Our target is a DnaD domain-containing protein. The site we care about combines an exposed strand at the start of its chain with a neighbouring patch of helices and loops.

Here is the target's sequence: MIIEVDTKLLNAVPNINLNQLIFLSMVLNKNQIPNQDVRKIVSLISDDEISYLISQGLVTLIEKGSSKIYQETDLLKQKIAPDKDYFDLFYDIYPVYVLRPDGVKSYLRANVNKCRHFFNVTTGNSIAMKEHLINCLQYEINKKTREGKISYMKTMWRWLIDHQWEETEEEMADNSTTNTNAYGTELL

And here is our starting minibinder, 65 residues long: NERDLTLDEALSVIQRYPAALGEAIRRVETSSELRFPSPDDPDRETIIRLRSRGDIIRFEFVVVN

Here is the predicted structure of the unmutated complex.
Amino acid sequence: MIIEVDTKLLNAVPNINLNQLIFLSMVLNKNQIPNQDVRKIVSLISDDEISYLISQGLVTLIEKGSSKIYQETDLLKQKIAPDKDYFDLFYDIYPVYVLRPDGVKSYLRANVNKCRHFFNVTTGNSIAMKEHLINCLQYEINKKTREGKISYMKTMWRWLIDHQWEETEEEMADNSTTNTNAYGTELL
Amino acid sequence: NERDLTLDEALSVIQRYPAALGEAIRRVETSSELRFPSPDDPDRETIIRLRSRGDIIRFEFVVVN
Repeated sequence: MIIEVDTKLLNAVPNINLNQLIFLSMVLNKNQIPNQDVRKIVSLISDDEISYLISQGLVTLIEKGSSKIYQETDLLKQKIAPDKDYFDLFYDIYPVYVLRPDGVKSYLRANVNKCRHFFNVTTGNSIAMKEHLINCLQYEINKKTREGKISYMKTMWRWLIDHQWEETEEEMADNSTTNTNAYGTELL
Repeated sequence: NERDLTLDEALSVIQRYPAALGEAIRRVETSSELRFPSPDDPDRETIIRLRSRGDIIRFEFVVVN
């Protein structure tokens, strides 16, 4: 048995239980699920659990004769719409090239497919972690530009596999007290 | 030798282990696996495989001897 769940549902509707999560996943993917399986999933969820989803504007009920049809709303579609591609944001910030100290231009954006994969694996489903890497990158670029050291910028691939943001975190912590590495205490 | 759980079996597992599945959803990076002893037969395991790709988590429900 295979069930697919969109993790944006957890961020968009934080007070739903697992039955409601599966129900929403079924409504969004109903053309992939046999009708008898739809009936079984609907029998699992309580009327109160469905009524909550309707009250939040996520699902509408349409009754045709004796049949009940549940449809996703535009609000639900908006809440689970693909967010901005955080790797593309990271990529667009990363310097295209630098002049190395020897005067040679060095292209920094090589291995884009490996970089995308590593970024997504490292950050997982955490929007906060994705934003953190972007913030650390921006901090480093600004600092190196200000100090005249942008010529030492790592390639994107080396930046990622070396976990360069951890060195940046230490620099940021020296300037302020933040719990950026501990935001898991607020994300769980 | 693995057997796919039926929908009824998978829904029963989901209702029995909601906290473990909720934690697994939040922590999965690429793939993860949960193993539970079968309540019917201590020699059988129920295995729940999670695979993450982008924003989608796929659950696969199987039982193995």

Nothing here is measured in a lab: the structures are computed, and each outcome is a prediction model's assessment of the interface.

In the starting model, the binder's fourth strand pairs with the target's strand, making backbone hydrogen bonds to Met1, Ile3 and Val5. Its first helix lies across target Leu18, Ile22, Lys40 and Leu44, and its second helix also reaches Leu18. We compare each variant with the best design up to that point, the current lead.

## Gln15 to Val

We begin in the binder's first helix, changing Gln15, which rests against target Leu44, to Val. In silico, this variant's predicted affinity declines relative to the starting design, which stays our lead.

The model cannot place the variant reliably, so we have no new contacts to inspect. Perhaps this spot prefers a flexible, polar side chain that sits comfortably in a helix.

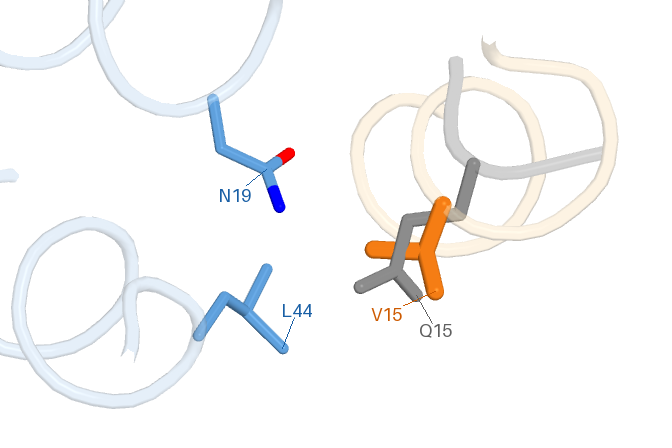
Gln15 to Val, with the old side chain in gray, the new one in orange, and target Asn19 and Leu44 in blue. Throughout, dashed lines are the polar contacts of just the one model drawn; the discussion ignores those that don't recur across predictions.

## Ile14 to Tyr, Glu60 to Val

This variant pairs Ile14 to Tyr in the first helix with Glu60 to Val in the fourth strand. Ile14 contacts target Leu18 and Ile22, while Glu60 only grazes Met1 and Ile2. The computed verdict is roughly neutral for binding, and we carry neither change forward.

Tyr14 keeps both contacts, adds target Ile3 and Leu44, and hydrogen-bonds to Asn19; Val60 just brushes Met1. Elsewhere, the second helix gains contacts, but binder Leu5 loses its backbone bond to target Met1. The gains and losses may simply cancel.

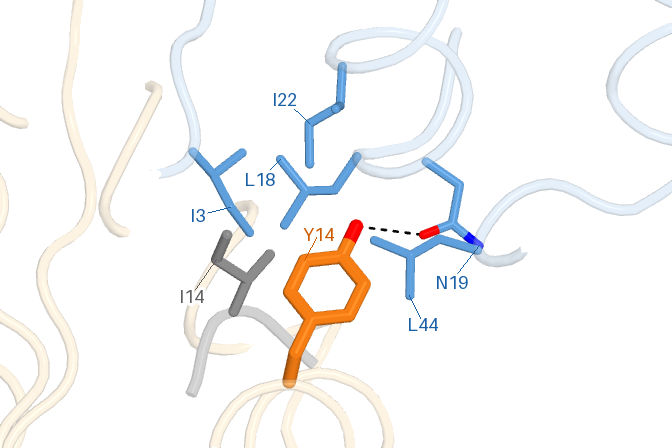
Ile14 to Tyr, with target Ile3, Leu18, Asn19, Ile22 and Leu44.

## Gln15 to Ile, Ile57 to Tyr

Now take Gln15 to Ile, beside target Leu44, together with Ile57 to Tyr. Ile57, in the fourth strand, shares a backbone bond with target Val5 and leans on Thr7. The binder bearing both is predicted to stick far worse than the current lead, so we set it aside.

No dependable binding arrangement emerges. A bulky ring might disturb the strand pairing, but we cannot divide the blame between the changes.

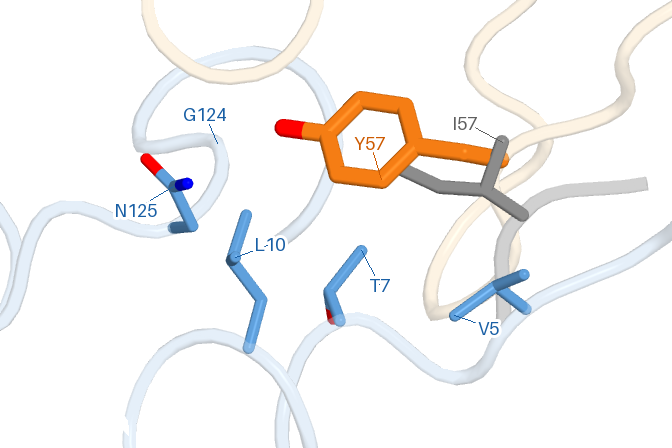
Ile57 to Tyr, with target Val5, Thr7, Leu10, Gly124 and Asn125.

## Leu21 to Ile, Ser52 to Arg

Leu21, in the binder's second helix, touches target Leu18, while Ser52, in its third strand, has no consistent partner. Changing Leu21 to Ile and Ser52 to Arg leaves us a stronger predicted binder, and this becomes the current lead.

Ile21 still meets Leu18, and Arg52 now lies against target Thr7 and hydrogen-bonds to it. Arginine's long reach is a tempting explanation, though neither change is tested alone.

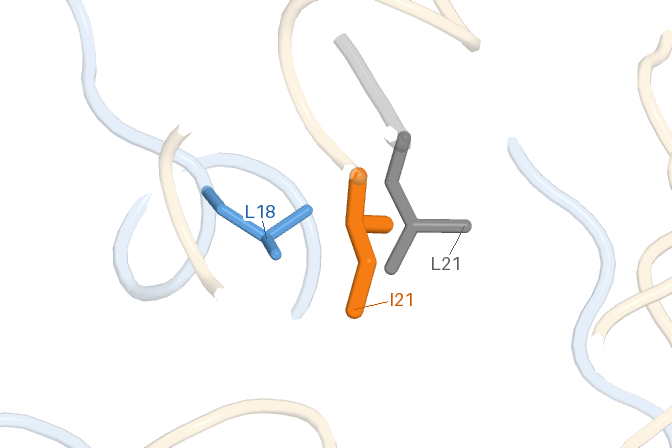
Leu21 to Ile, beside target Leu18.

## Leu5 to Tyr, Arg58 to Leu

Here the changes are Leu5 to Tyr and Arg58 to Leu. Leu5, in a binder loop, makes a backbone bond to target Met1. Arg58, on the fourth strand, contacts target Ile2 and forms a salt bridge with Glu4. Honestly, the prediction looks like a large step backward, and the lead stands.

The model finds no convincing complex. Leucine cannot make that salt bridge, which may matter, but the tyrosine could contribute too.

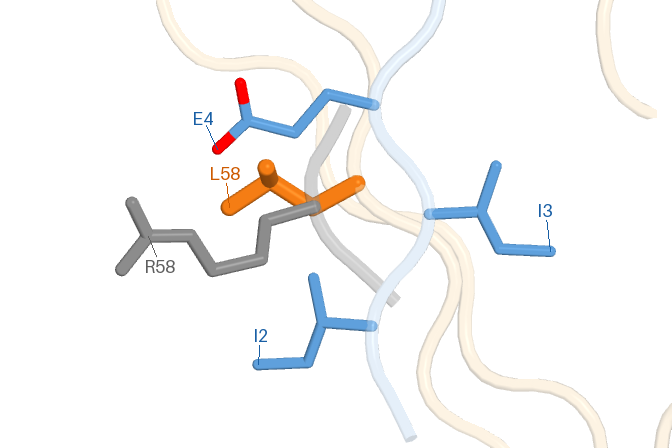
Arg58 to Leu, with target Ile2, Ile3 and Glu4.

## Phe59 to Tyr

Binder Phe59, on the fourth strand, pairs its backbone with target Ile3 and sets its ring against Ile3 and Val5. In silico, the Phe59 to Tyr variant's predicted affinity falls far below the current lead's, so we drop it.

Just one added hydroxyl leaves the binder without a reliable placement. The likely reading is that this greasy spot has little tolerance for extra length or polarity.

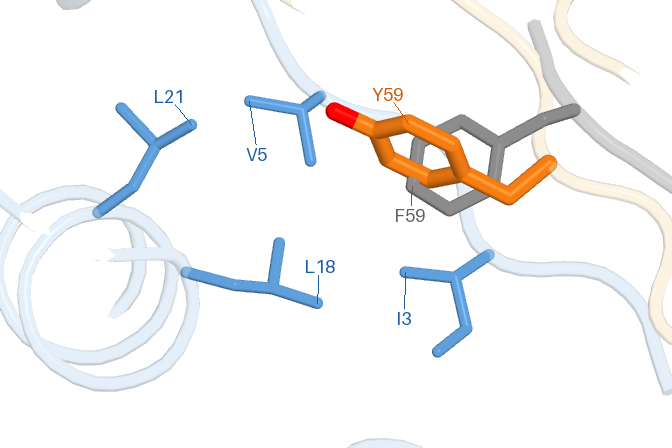
Phe59 to Tyr, with target Ile3, Val5, Leu18 and Leu21.

## Ile14 to Val

Back in the first helix, the change is Ile14 to Val, at the residue touching target Leu18 and Ile22. The computed verdict is destabilizing for binding, and Ile14 stays.

Valine, one carbon smaller, keeps Leu18 but loses Ile22. Other contacts shift too, and binder Asp8 loses its salt bridge to target Lys40. Since the tolerated tyrosine also reached Ile22, this position seems to need enough length to span both hydrophobic partners.

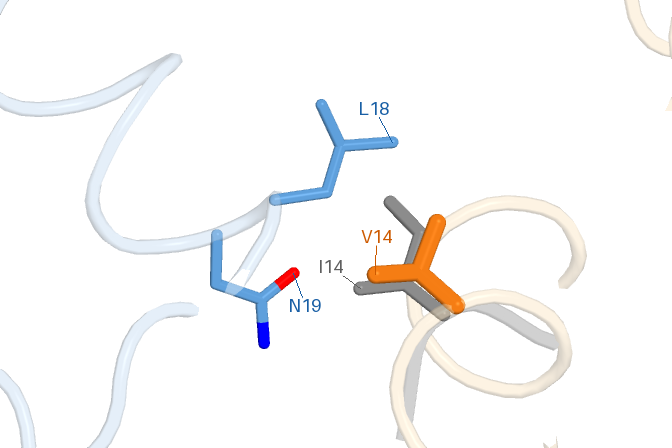
Ile14 to Val near target Leu18 and Asn19, with the old binder overlaid on the new pose.

## Asp8 to Pro

Asp8, early in the same helix, supplies that salt bridge to target Lys40. The binder bearing Asp8 to Pro is expected to stick less well than the current lead, so we keep the aspartate.

Pro8 only skims target Leu44, and binder Leu11 loses touch with Lys40 as well. Losing the charge pair probably hurts, and proline's rigid backbone may also shift the helix.

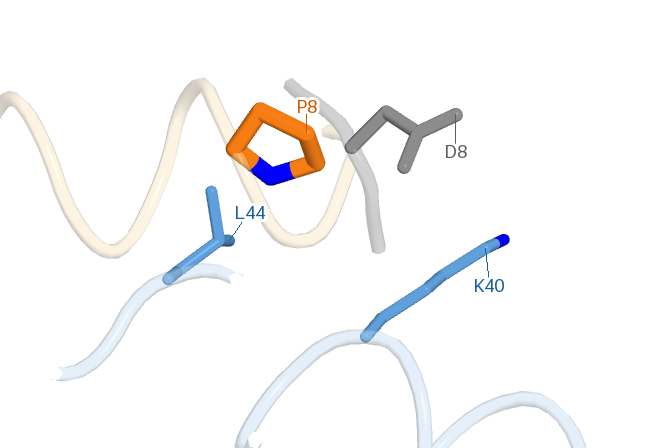
Asp8 to Pro, with target Lys40 and Leu44.

## Arg58 to Trp

Recall that binder Arg58 lies over target Ile2 and Glu4, pairing its charge with the glutamate. Arg58 to Trp leaves us a much weaker predicted binder, and the lead is unchanged.

Tryptophan still touches both residues, but the salt bridge is gone, as is binder Arg52's hydrogen bond to target Thr7. Together with the leucine variant, this suggests that hydrophobic contact cannot replace the positive charge here.

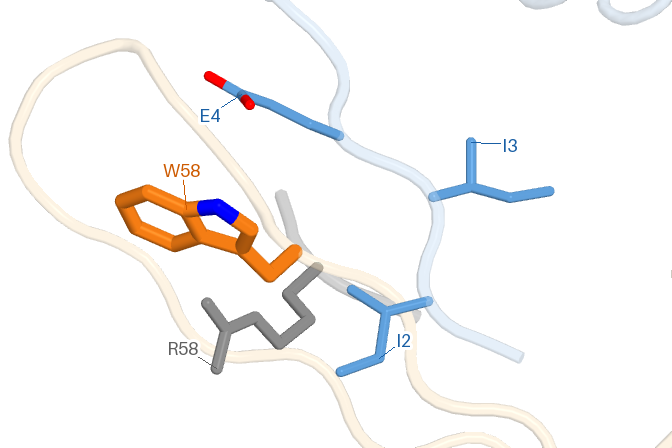
Arg58 to Trp, with target Ile2, Ile3 and Glu4.

## Gln15 to Tyr, Phe61 to Leu

Next we have Gln15 to Tyr, beside target Leu44, with Phe61 to Leu. Phe61, on the fourth strand, bonds to the backbone of target Met1 and covers Met1 and Ile3. Frankly, this variant looks like a big step backward in the model, and we keep neither change.

There is no trustworthy complex to explain why. That has happened with each replacement of Gln15, although losing the Phe61 ring could also be costly.

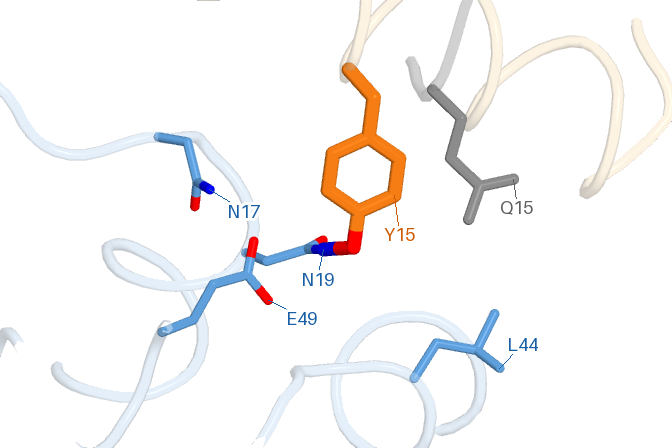
Gln15 to Tyr, with target Asn17, Asn19, Leu44 and Glu49.

## Asp55 to Phe

Binder Asp55 sits in the loop before the fourth strand. It makes backbone hydrogen bonds with target Thr7 and a salt bridge with Lys8, but also lies near the target's negative Asp6 and Asp83. In silico, the Asp55 to Phe variant's predicted affinity is on par with the current lead, which we retain.

Phenylalanine preserves the backbone bonds and still touches Lys8. Giving up an attraction while relieving repulsion may come out about even.

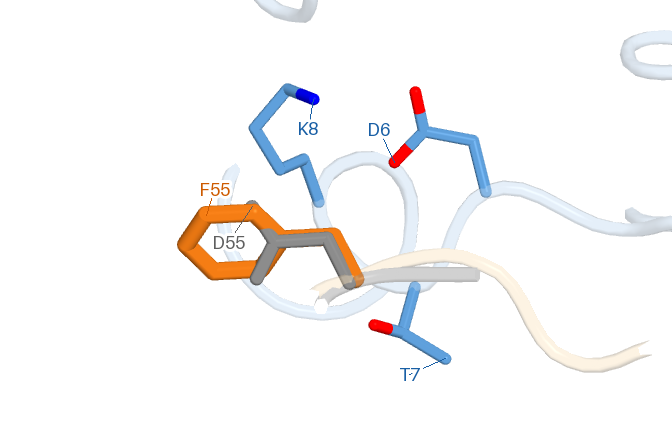
Asp55 to Phe, with target Asp6, Thr7 and Lys8.

## Ala10 to Tyr

Our next change is Ala10 to Tyr, where the first helix meets target Met1. The modelled verdict is about neutral for binding, so Ala10 remains.

Tyrosine keeps Met1, reaches target Ile41 and hydrogen-bonds to Asn19. Meanwhile, among other shifts, binder Leu5 loses its backbone bond, and Leu7 trades target Met1 and Asp37 for Leu44. The ring appears to rearrange the interface without a net benefit.

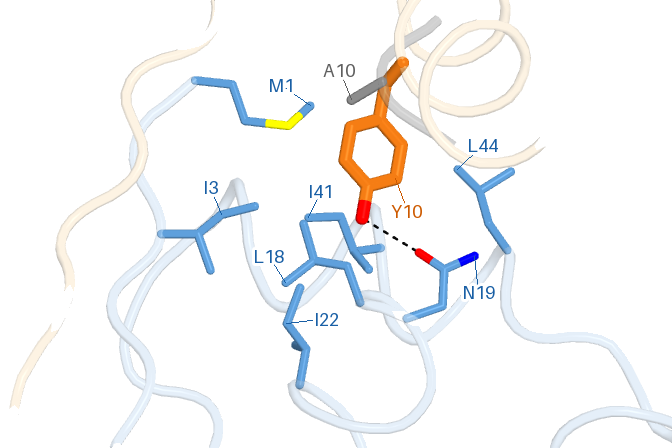
Ala10 to Tyr among target residues including Met1, Asn19 and Ile41, with the old binder overlaid on the new pose.

## Arg26 to Phe

Arg26, in the second helix, makes only glancing contact with target Leu10 and Ile16. The binder bearing Arg26 to Phe is predicted to stick about as well as the current lead, and we stay with arginine.

Phenylalanine merely brushes Leu10. Presumably neither side chain engages enough for the swap to matter.

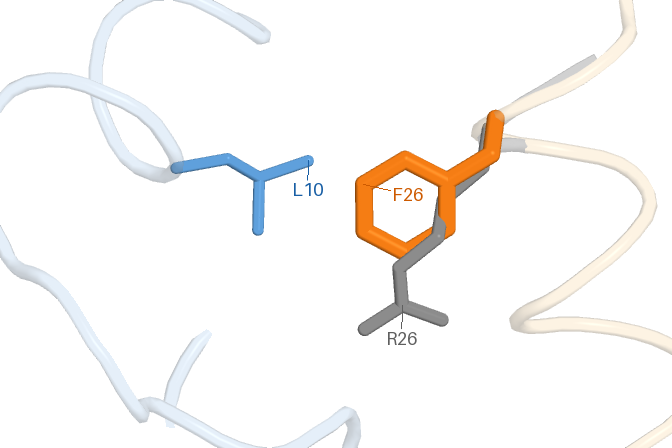
Arg26 to Phe near target Leu10, with the old binder overlaid on the new pose.

## Phe59 to Leu

We return to binder Phe59, whose ring rests on target Ile3 and Val5. Phe59 to Leu leaves us a stronger binder in the prediction, and we carry it forward.

Leu59 keeps the backbone bond to Ile3 but gives up the ring's contacts. Binder Ile25 now meets target Val5, and Asp55 no longer sits close to target Asp6. A smaller nonpolar residue may let the surfaces settle together, which would also fit tyrosine's poor showing.

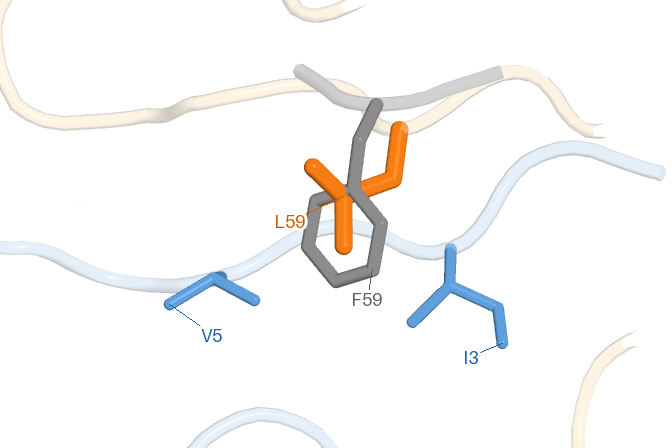
Phe59 to Leu, with target Ile3 and Val5.

## Pro18 to Glu, Glu60 to Ile

This variant combines Pro18 to Glu, in the second helix, with Glu60 to Ile. In the current lead, Pro18 grazes target Leu18, and Glu60 rests on Ile2. Honestly, the prediction looks like a wash, and neither change is kept.

Glu18 contacts target Leu18 and hydrogen-bonds to its backbone, while Ile60 holds on to Ile2. The contacts don't explain why the added bond brings no gain.

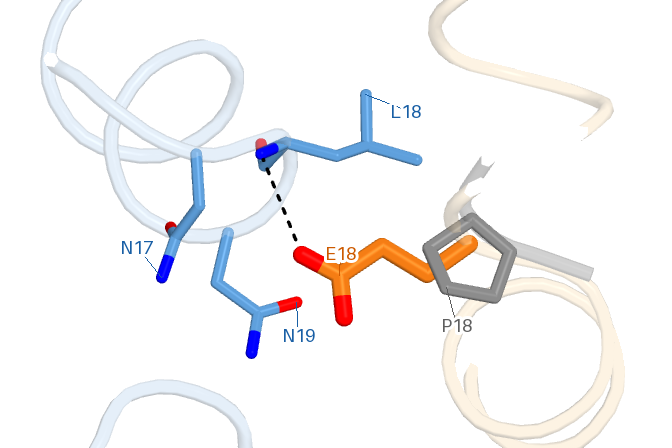
Pro18 to Glu, with target Asn17, Leu18 and Asn19.

## Pro18 to Asp

What about Pro18 to Asp alone, at that same light contact with target Leu18? In silico, this variant's predicted affinity roughly matches the current lead's, so proline stays.

Asp18 sits more fully against Leu18, but binder Arg52 loses its hydrogen bond to target Thr7. With both acidic replacements tolerated, this position seems fairly permissive.

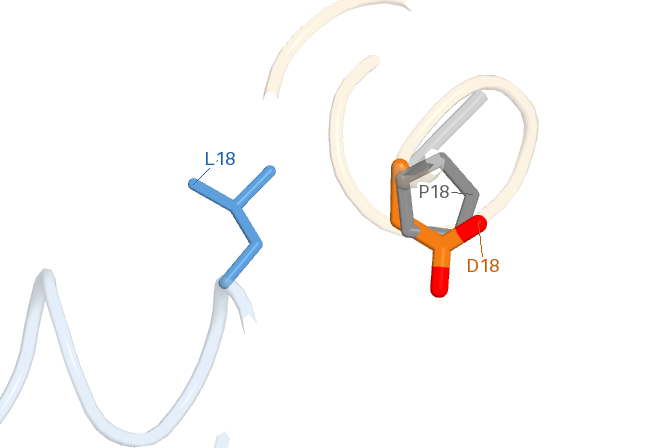
Pro18 to Asp near target Leu18, with the old binder overlaid on the new pose.

## Gly22 to Leu

Also in the second helix, we have Gly22 to Leu, at a residue that hardly reaches target Leu18. The computed verdict is stabilizing for binding, and this variant takes the lead.

Leu22 lies against target Asn17, and binder Pro18 now settles on Leu18, though Arg52 keeps only its hydrogen bond to Thr7. Leucine plausibly fills space that glycine leaves empty, and it may steady the helix too.

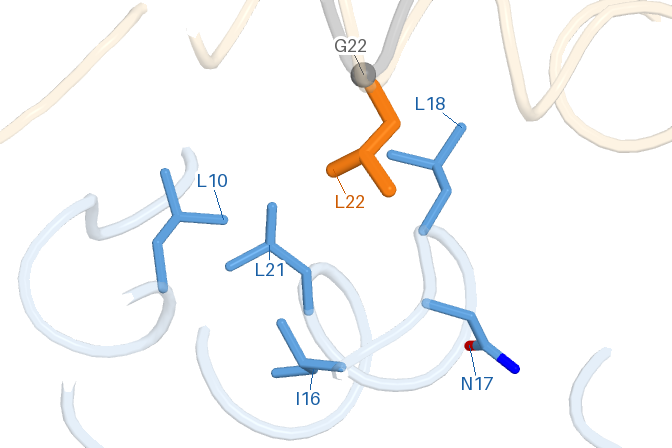
Gly22 to Leu, with target Leu10, Ile16, Asn17, Leu18 and Leu21.

## What this target wants

The best design overall is: NERDLTLDEALSVIQRYPAAILEAIRRVETSSELRFPSPDDPDRETIIRLRRRGDIIRLEFVVVN

It carries Leu21 to Ile, Gly22 to Leu, Ser52 to Arg and Phe59 to Leu. Its predicted binding is far better than the start's, and its interface is modelled with confidence.

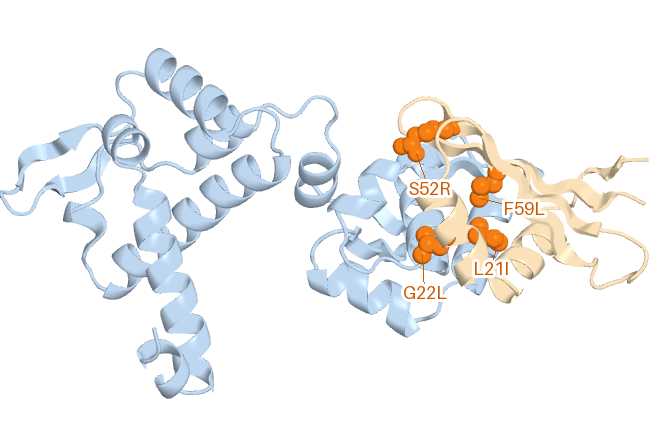
The whole final complex, with the target in pale blue, the binder in pale orange, and side chains that differ from the start as orange spheres.

The predictions favor a binder that pairs with the target's strand through the backbones of positions 57, 59 and 61. Along that strand, they prefer arginine at 58, facing target Glu4, and the modest, nonpolar leucine at 59. Ile57 and Phe61 seem worth keeping, though they were replaced only alongside Gln15.

In the binder's first helix, they favor aspartate at 8 for target Lys40, a hydrophobic residue at 14 long enough to reach Ile22, and glutamine at 15. In the second, they favor leucine at 22, with Ile21 supported only jointly with the third strand's Arg52. Binder positions 10, 18, 26, 55 and 60 tolerate the replacements tried without benefiting, even where contacts are added.

They argue against proline at 8, valine at 14 or 15, an uncharged hydrophobic residue at 58, and tyrosine at 59.